# Shaping a minibinder for ribosomal protein uS8

The target is uS8, an RNA-binding protein of the small ribosomal subunit. The site spans strands, neighbouring loops and one face of a helix. The binder has 66 residues and presents two helices to this surface.

Target sequence: MPVTDPIADMFTRIRNATRVHAPAVEMPASKQKVAIAELLRNEGFITSFETKDLGTPDQKMRIVLRYGSKGEQVIQGIKRASRPGLRVYRSAKKVPRIYGGLGIAIVSTSRGLMTDRQARTSQTGGEVMGYVW

Starting binder: GLSYEEKMYKVLDYLKKKYGLTDKQDSMLITKYLMLLSEADDNGEENDEGFKKIVKEIIKLAKKLQ

Structure prediction before any mutation:
Amino acid sequence: MPVTDPIADMFTRIRNATRVHAPAVEMPASKQKVAIAELLRNEGFITSFETKDLGTPDQKMRIVLRYGSKGEQVIQGIKRASRPGLRVYRSAKKVPRIYGGLGIAIVSTSRGLMTDRQARTSQTGGEVMGYVW
Amino acid sequence: GLSYEEKMYKVLDYLKKKYGLTDKQDSMLITKYLMLLSEADDNGEENDEGFKKIVKEIIKLAKKLQ
């Protein structure tokens, strides 16, 4: 596999697609990427996503990007925090609030992937995977 | 060693305590950090020199907020 950090690759693809106002972006699927897409949809950053050929080597996903009625970018930025070998951990009380709460931090916890708000509410810390704003 | 993100968290935690910043003010610092980091990444400057510039800007903002 040529990609050493698939989550960073996902974020880069989303960021690049948003900047050129593409309607959607495609990438190889994985359980972690699907979990991130679900979180992004639930938080209103993307319209939807779909998967194809799950359970096969050719599994794919397609994310439908969201824009405002005048073409405003909903995702203004998306950035990878943790990397293999250089993980970023924050306790529940220290998970950052982004844009006063209009953005999110994506936190991988023992209870699963959640937003900074969900992590604080659950009093569960974890690895900060990245930020979306 | 520590990633630039971990180094910045240490800086942000220190500044929050030093200047008695509210949670809202702390959110402004991390948000500014993310914007500056995105600009540095776009310019191919995600390196030690770029990080030092970002830290200087964050400290400047923290002083204004106190």

All structures and outcomes here are computed predictions, untested by experiment. Each variant is built on and compared with the reference, meaning the best design so far. Replacements are always in the binder.

## 1. Glu5Asp

Q: Glu5, in the first helix, rests against target Ala81 and Val88. Does Glu5Asp bind more tightly or more loosely?

A: More tightly, by prediction, and it becomes the reference. Asp5 hydrogen-bonds to the side chain and backbone of target Ser82. The shorter acid probably fits this loop better.

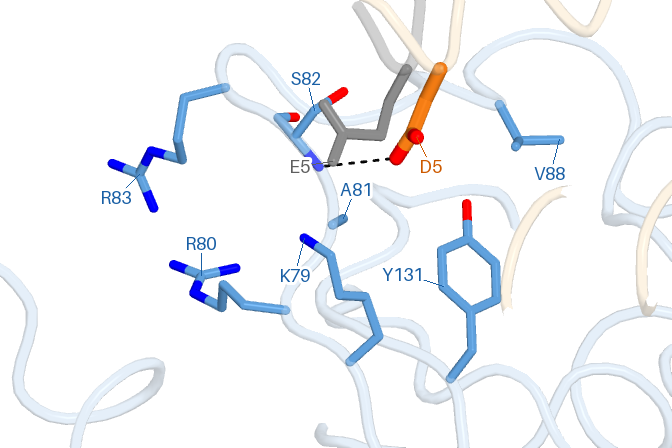
Glu5Asp near target Ala81, Ser82 and Val88, with the old side chain gray, the new one orange and target residues blue. These views use one predicted model apiece and draw its polar contacts as dashes; the description keeps to bonds found in a majority of the models.

## 2. Asp5Gln

Q: Asp5 hydrogen-bonds to target Ser82. Does Asp5Gln make a weaker binder?

A: Yes, it is predicted to be far weaker. No reliable pose emerges. Glutamine is longer and uncharged, which may disrupt the bonds to Ser82.

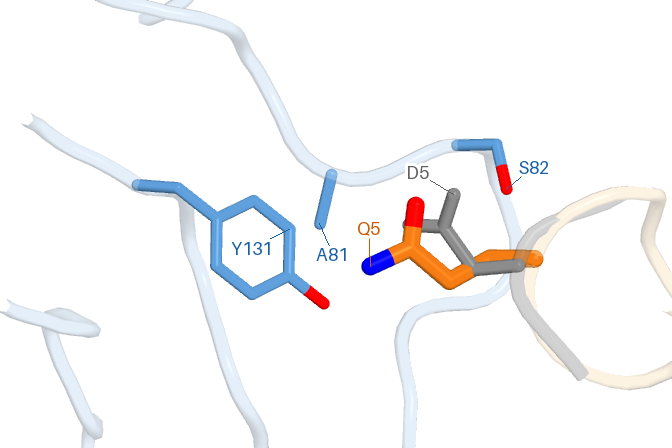
Asp5Gln laid onto the reference pose, with target Ala81, Ser82 and Tyr131.

## 3. Tyr4Thr

Q: Tyr4, in the first helix, only grazes target Ser82. Does Tyr4Thr gain or lose affinity?

A: It loses predicted affinity. Thr4 makes no lasting target contact, and neighbouring Asp5 loses part of its hold on Ser82. The tyrosine may help indirectly, by positioning Asp5.

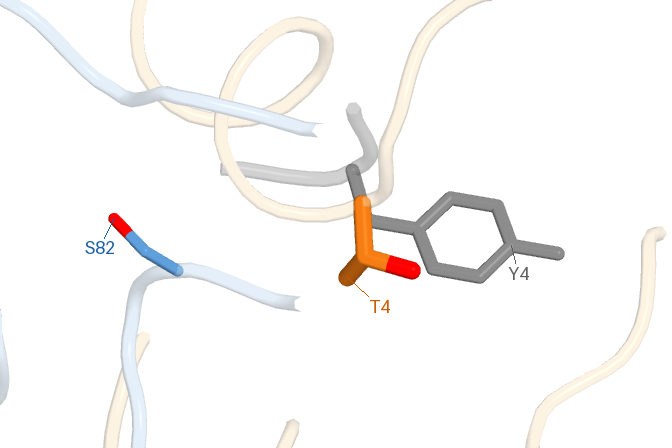
Tyr4Thr beside target Ser82.

## 4. Ser27Asp/Glu46Leu

Q: Ser27, in the second helix, hydrogen-bonds to the target backbone at Arg97, Tyr99 and Gly100. Glu46, in a binder loop, forms a salt bridge with target Lys79. Is binding tighter or looser with Ser27Asp/Glu46Leu?

A: Far looser, as modelled, with no dependable placement. Aspartate lacks serine's hydrogen-bond donor and leucine cannot form a salt bridge, so either could be responsible.

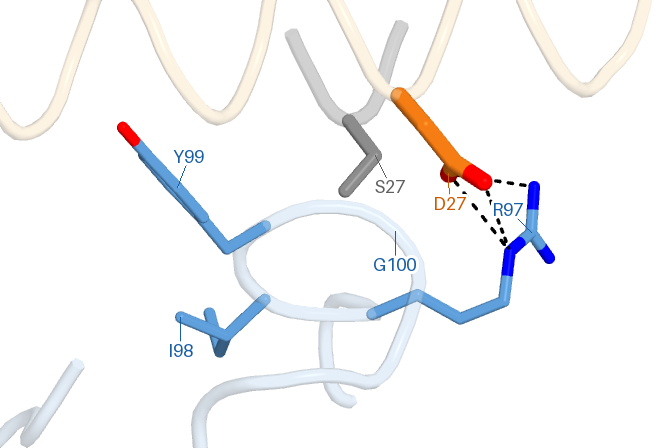
Ser27Asp beside target Arg97 through Gly100.

## 5. Asp5Thr

Q: Asp5 sits against target Ser82 and hydrogen-bonds to it. Does Asp5Thr weaken binding?

A: Yes, predicted binding is much weaker, and the pose is uncertain. Being small and polar seems insufficient here: threonine lacks the carboxylate and branches close to the backbone.

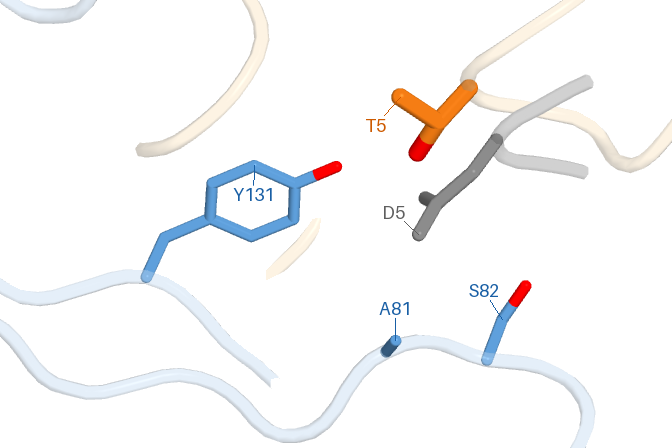
Asp5Thr with target Ala81, Ser82 and Tyr131.

## 6. Leu37Phe

Q: Leu37, in the second helix, lies against target Lys79. Does affinity rise or fall with Leu37Phe?

A: Computed affinity falls. Phe37 still touches Lys79, but that lysine trades its salt bridge with binder Glu46 for one with Asp5 and stops packing against binder Asp41. The bulky ring may displace it.

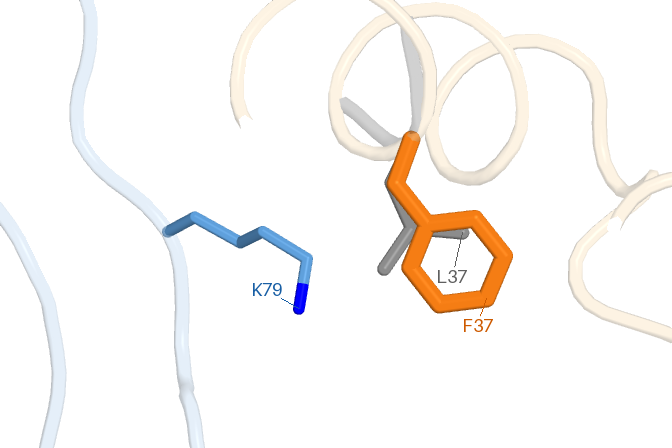
Leu37Phe beside target Lys79.

## 7. Asp5Asn/Met35Tyr

Q: Asp5 bonds to target Ser82, while Met35, in the second helix, touches target Trp133. Does Asp5Asn/Met35Tyr tighten or loosen binding?

A: It is predicted to loosen it greatly, leaving no trustworthy pose. Asparagine keeps aspartate's size without its charge, which may matter, but the larger tyrosine could also be at fault.

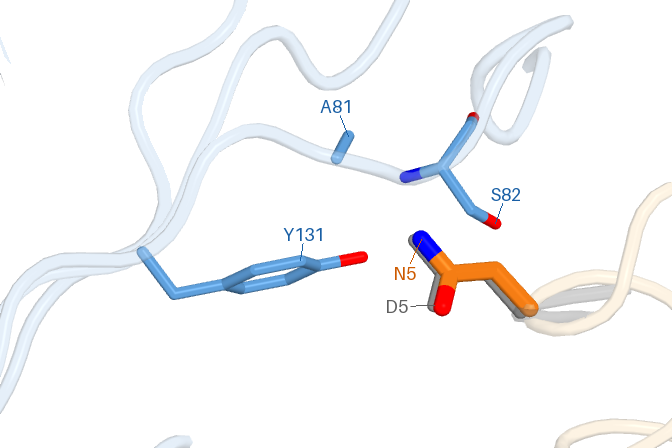
Asp5Asn laid onto the reference pose, with target Ala81, Ser82 and Tyr131.

## 8. Asp26Glu

Q: Asp26, in the second helix, has no consistent target contact. Is Asp26Glu a weaker binder?

A: It is predicted to be stronger, in fact, and becomes the reference. Glu26 reaches target Pro96, although the backbone of binder Asp5 loses its bond to Ser82. The extra methylene probably supplies the reach to pack against the proline ring.

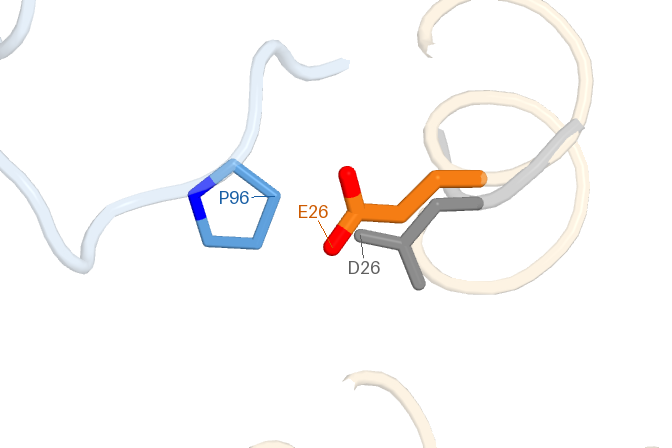
Asp26Glu beside target Pro96.

## 9. Asp41Glu

Q: Asp41, in the second helix, leans on target Lys79 and forms a salt bridge with it. Does Asp41Glu gain or lose affinity?

A: It gains predicted affinity and is carried forward. Glu41 keeps those contacts and adds a salt bridge to target Arg15. The longer acid apparently reaches both positive charges.

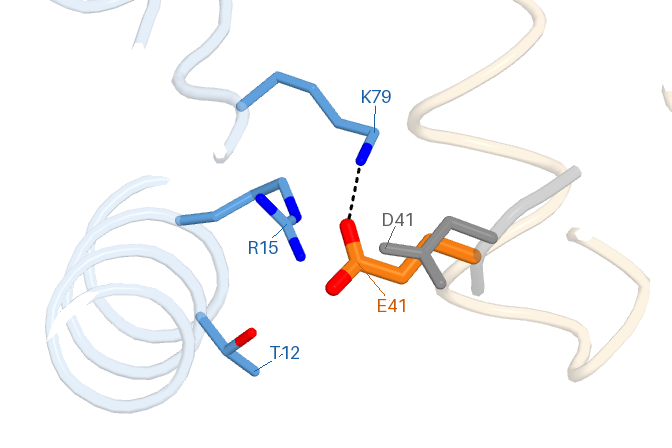
Asp41Glu with target Thr12, Arg15 and Lys79.

## 10. Ser27Val/Thr31Val

Q: Ser27 bonds to the backbone of the target's Arg97–Gly100 loop. Thr31, a helical turn away, touches target Tyr99 and bonds to its backbone. Does Ser27Val/Thr31Val bind more tightly or more loosely?

A: Much more loosely, by prediction, with no convincing pose. Both hydroxyls are gone, and presumably their hydrogen bonds too, though the two effects cannot be separated.

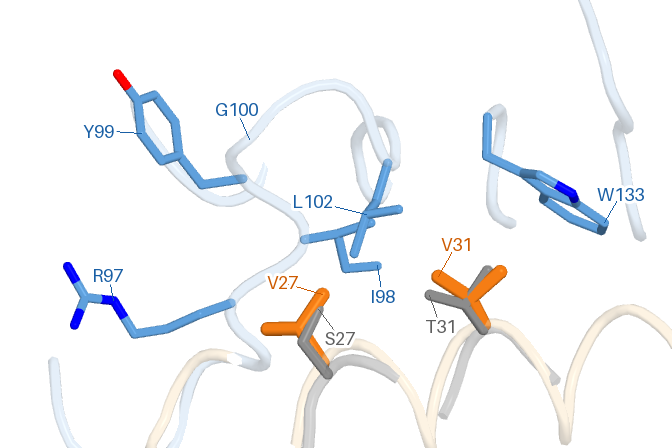
Ser27Val/Thr31Val with target Arg97 through Gly100, Leu102 and Trp133.

## 11. Asp5Leu/Tyr9Ile

Q: Asp5 bonds to target Ser82. Tyr9, in the same helix, touches target Leu86 and Pro96 and hydrogen-bonds to Tyr131. Does Asp5Leu/Tyr9Ile weaken binding?

A: Yes, severely in the prediction, and the binder cannot be placed reliably. Neither new side chain can hydrogen-bond, which could be costly at either position.

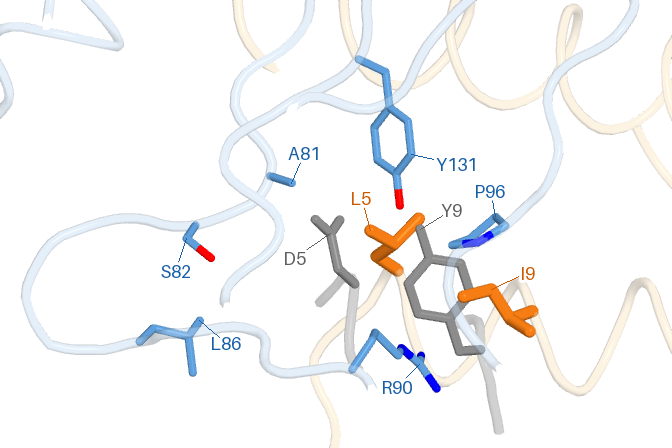
Asp5Leu/Tyr9Ile with target Ser82, Leu86, Pro96 and Tyr131.

## 12. Ser27Phe

Q: Ser27 bonds to the target backbone at Arg97, Tyr99 and Gly100. Is affinity gained or lost with Ser27Phe?

A: Much of the predicted affinity is lost, and no clear pose remains. A large ring without a hydroxyl probably crowds the loop while forfeiting those bonds.

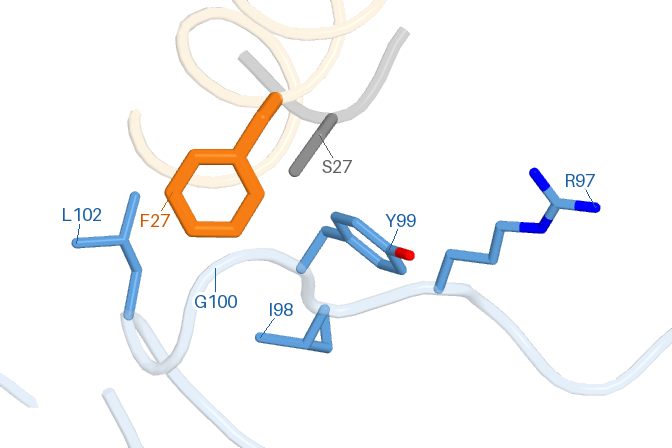
Ser27Phe with target Arg97 through Gly100 and Leu102.

## 13. Met35Gln/Leu37Met

Q: Met35 contacts target Trp133, and Leu37 contacts target Lys79. Is binding tighter or looser with Met35Gln/Leu37Met?

A: Tighter, as modelled, making this the reference. Gln35 still meets Trp133, Met37 only brushes Lys79, and binder Glu6 now touches target Pro84. These contacts do not clearly explain the gain, and neither replacement can be credited alone.

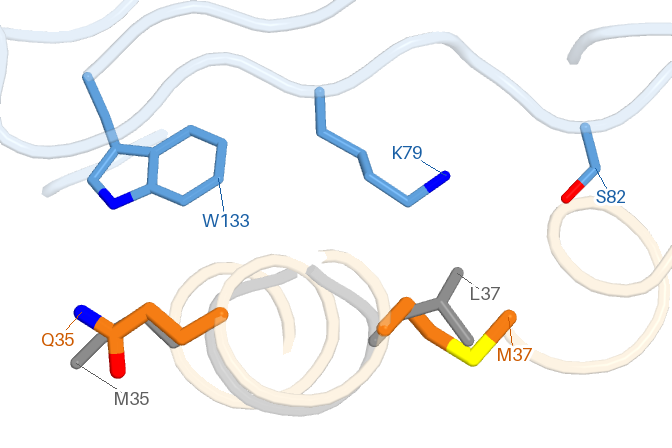
Met35Gln/Leu37Met with target Lys79, Ser82 and Trp133.

## 14. Gln35Met/Ser38Val

Q: Gln35 rests on target Trp133, and Ser38, also in the second helix, hydrogen-bonds to target Arg15. Does Gln35Met/Ser38Val make a weaker binder?

A: No, a stronger one is predicted, and both replacements are kept. Restored Met35 touches Trp133, while Val38 nestles among target Arg15, Lys79 and Trp133. Binder Asp42 loses its salt bridge to Arg15. Valine plausibly suits the tryptophan ring and the hydrocarbon stems of the basic residues, though methionine may contribute too.

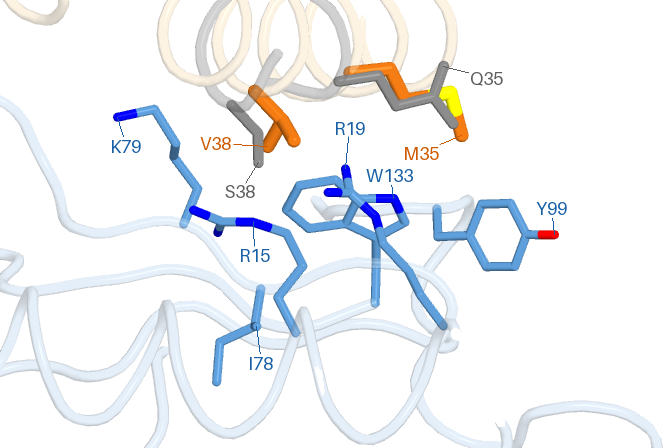
Gln35Met/Ser38Val with target Arg15, Lys79 and Trp133.

## 15. Ser27Thr

Q: Ser27 now bonds to the target backbone at Arg97 and Gly100. Does Ser27Thr gain or lose affinity?

A: It loses computed affinity. Thr27 keeps the Arg97 bond and presses against target Arg97, Ile98 and Tyr99, but the Gly100 bond disappears. Binder Glu6 also loses its contact with target Pro84, and binder Tyr9 its bond to Tyr131. Even one added methyl may shift the binder.

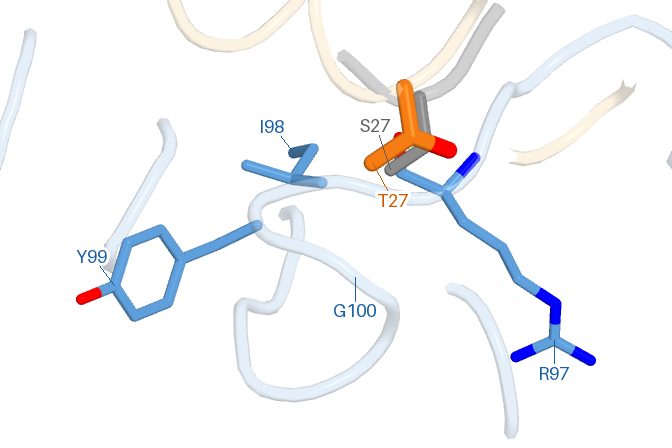
Ser27Thr beside target Arg97 through Gly100.

## 16. Leu34Tyr

Q: Leu34, in the second helix, sits against target Ile98, Tyr131 and Trp133. Does Leu34Tyr bind more tightly or more loosely?

A: Far more loosely, by prediction. Tyr34 touches both aromatic residues and hydrogen-bonds to Tyr131, while binder Tyr9 loses its own bond there. Binder positions 30 and 34 both lose contact with Ile98. Tyrosine is probably too large and polar for this hydrophobic patch.

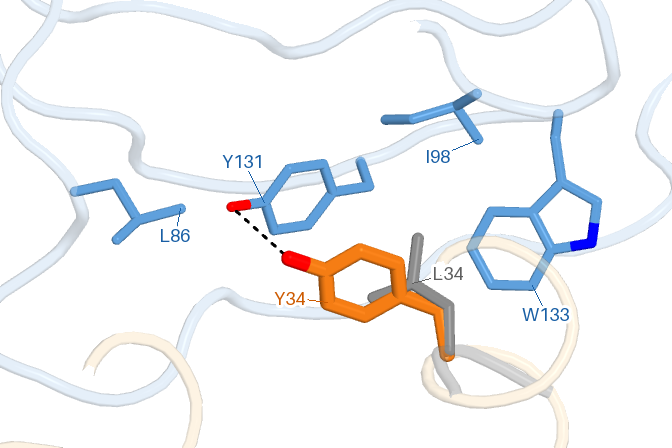
Leu34Tyr with target Leu86, Ile98, Tyr131 and Trp133.

## The resulting design

Variant 14 is the best overall, carrying Glu5Asp/Asp26Glu/Leu37Met/Ser38Val/Asp41Glu. It is predicted to bind far better than the starting design, and its interface is modelled with confidence.

Final binder: GLSYDEKMYKVLDYLKKKYGLTDKQESMLITKYLMLMVEAEDNGEENDEGFKKIVKEIIKLAKKLQ

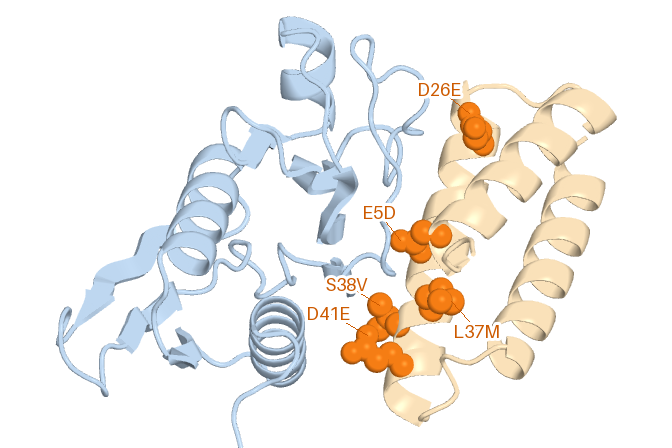
The final complex, with the target pale blue, the binder pale orange and side chains that differ from the start as orange spheres.

## What uS8 wants from a binder

Against the target's loops, the predictions favor short polar side chains: binder Asp5 at target Ser82, and binder Ser27 at the Arg97–Gly100 backbone. Binder Tyr9 and Thr31 add hydrogen bonds and packing, though neither is varied alone.

Around target Ile98, Tyr131 and Trp133, they favor moderately sized nonpolar residues, most clearly binder Leu34, flanked by Ile30, Met35 and Val38. Glutamate's reach is favored at binder position 26, beside target Pro96, and at 41, between target Arg15 and Lys79. Binder Asp42 and Glu46 pair with target Arg19 and Lys79, respectively.

The predictions argue against removing the acid at binder position 5, enlarging Ser27, trading Tyr4 for threonine, or placing an aromatic ring at position 34 or 37.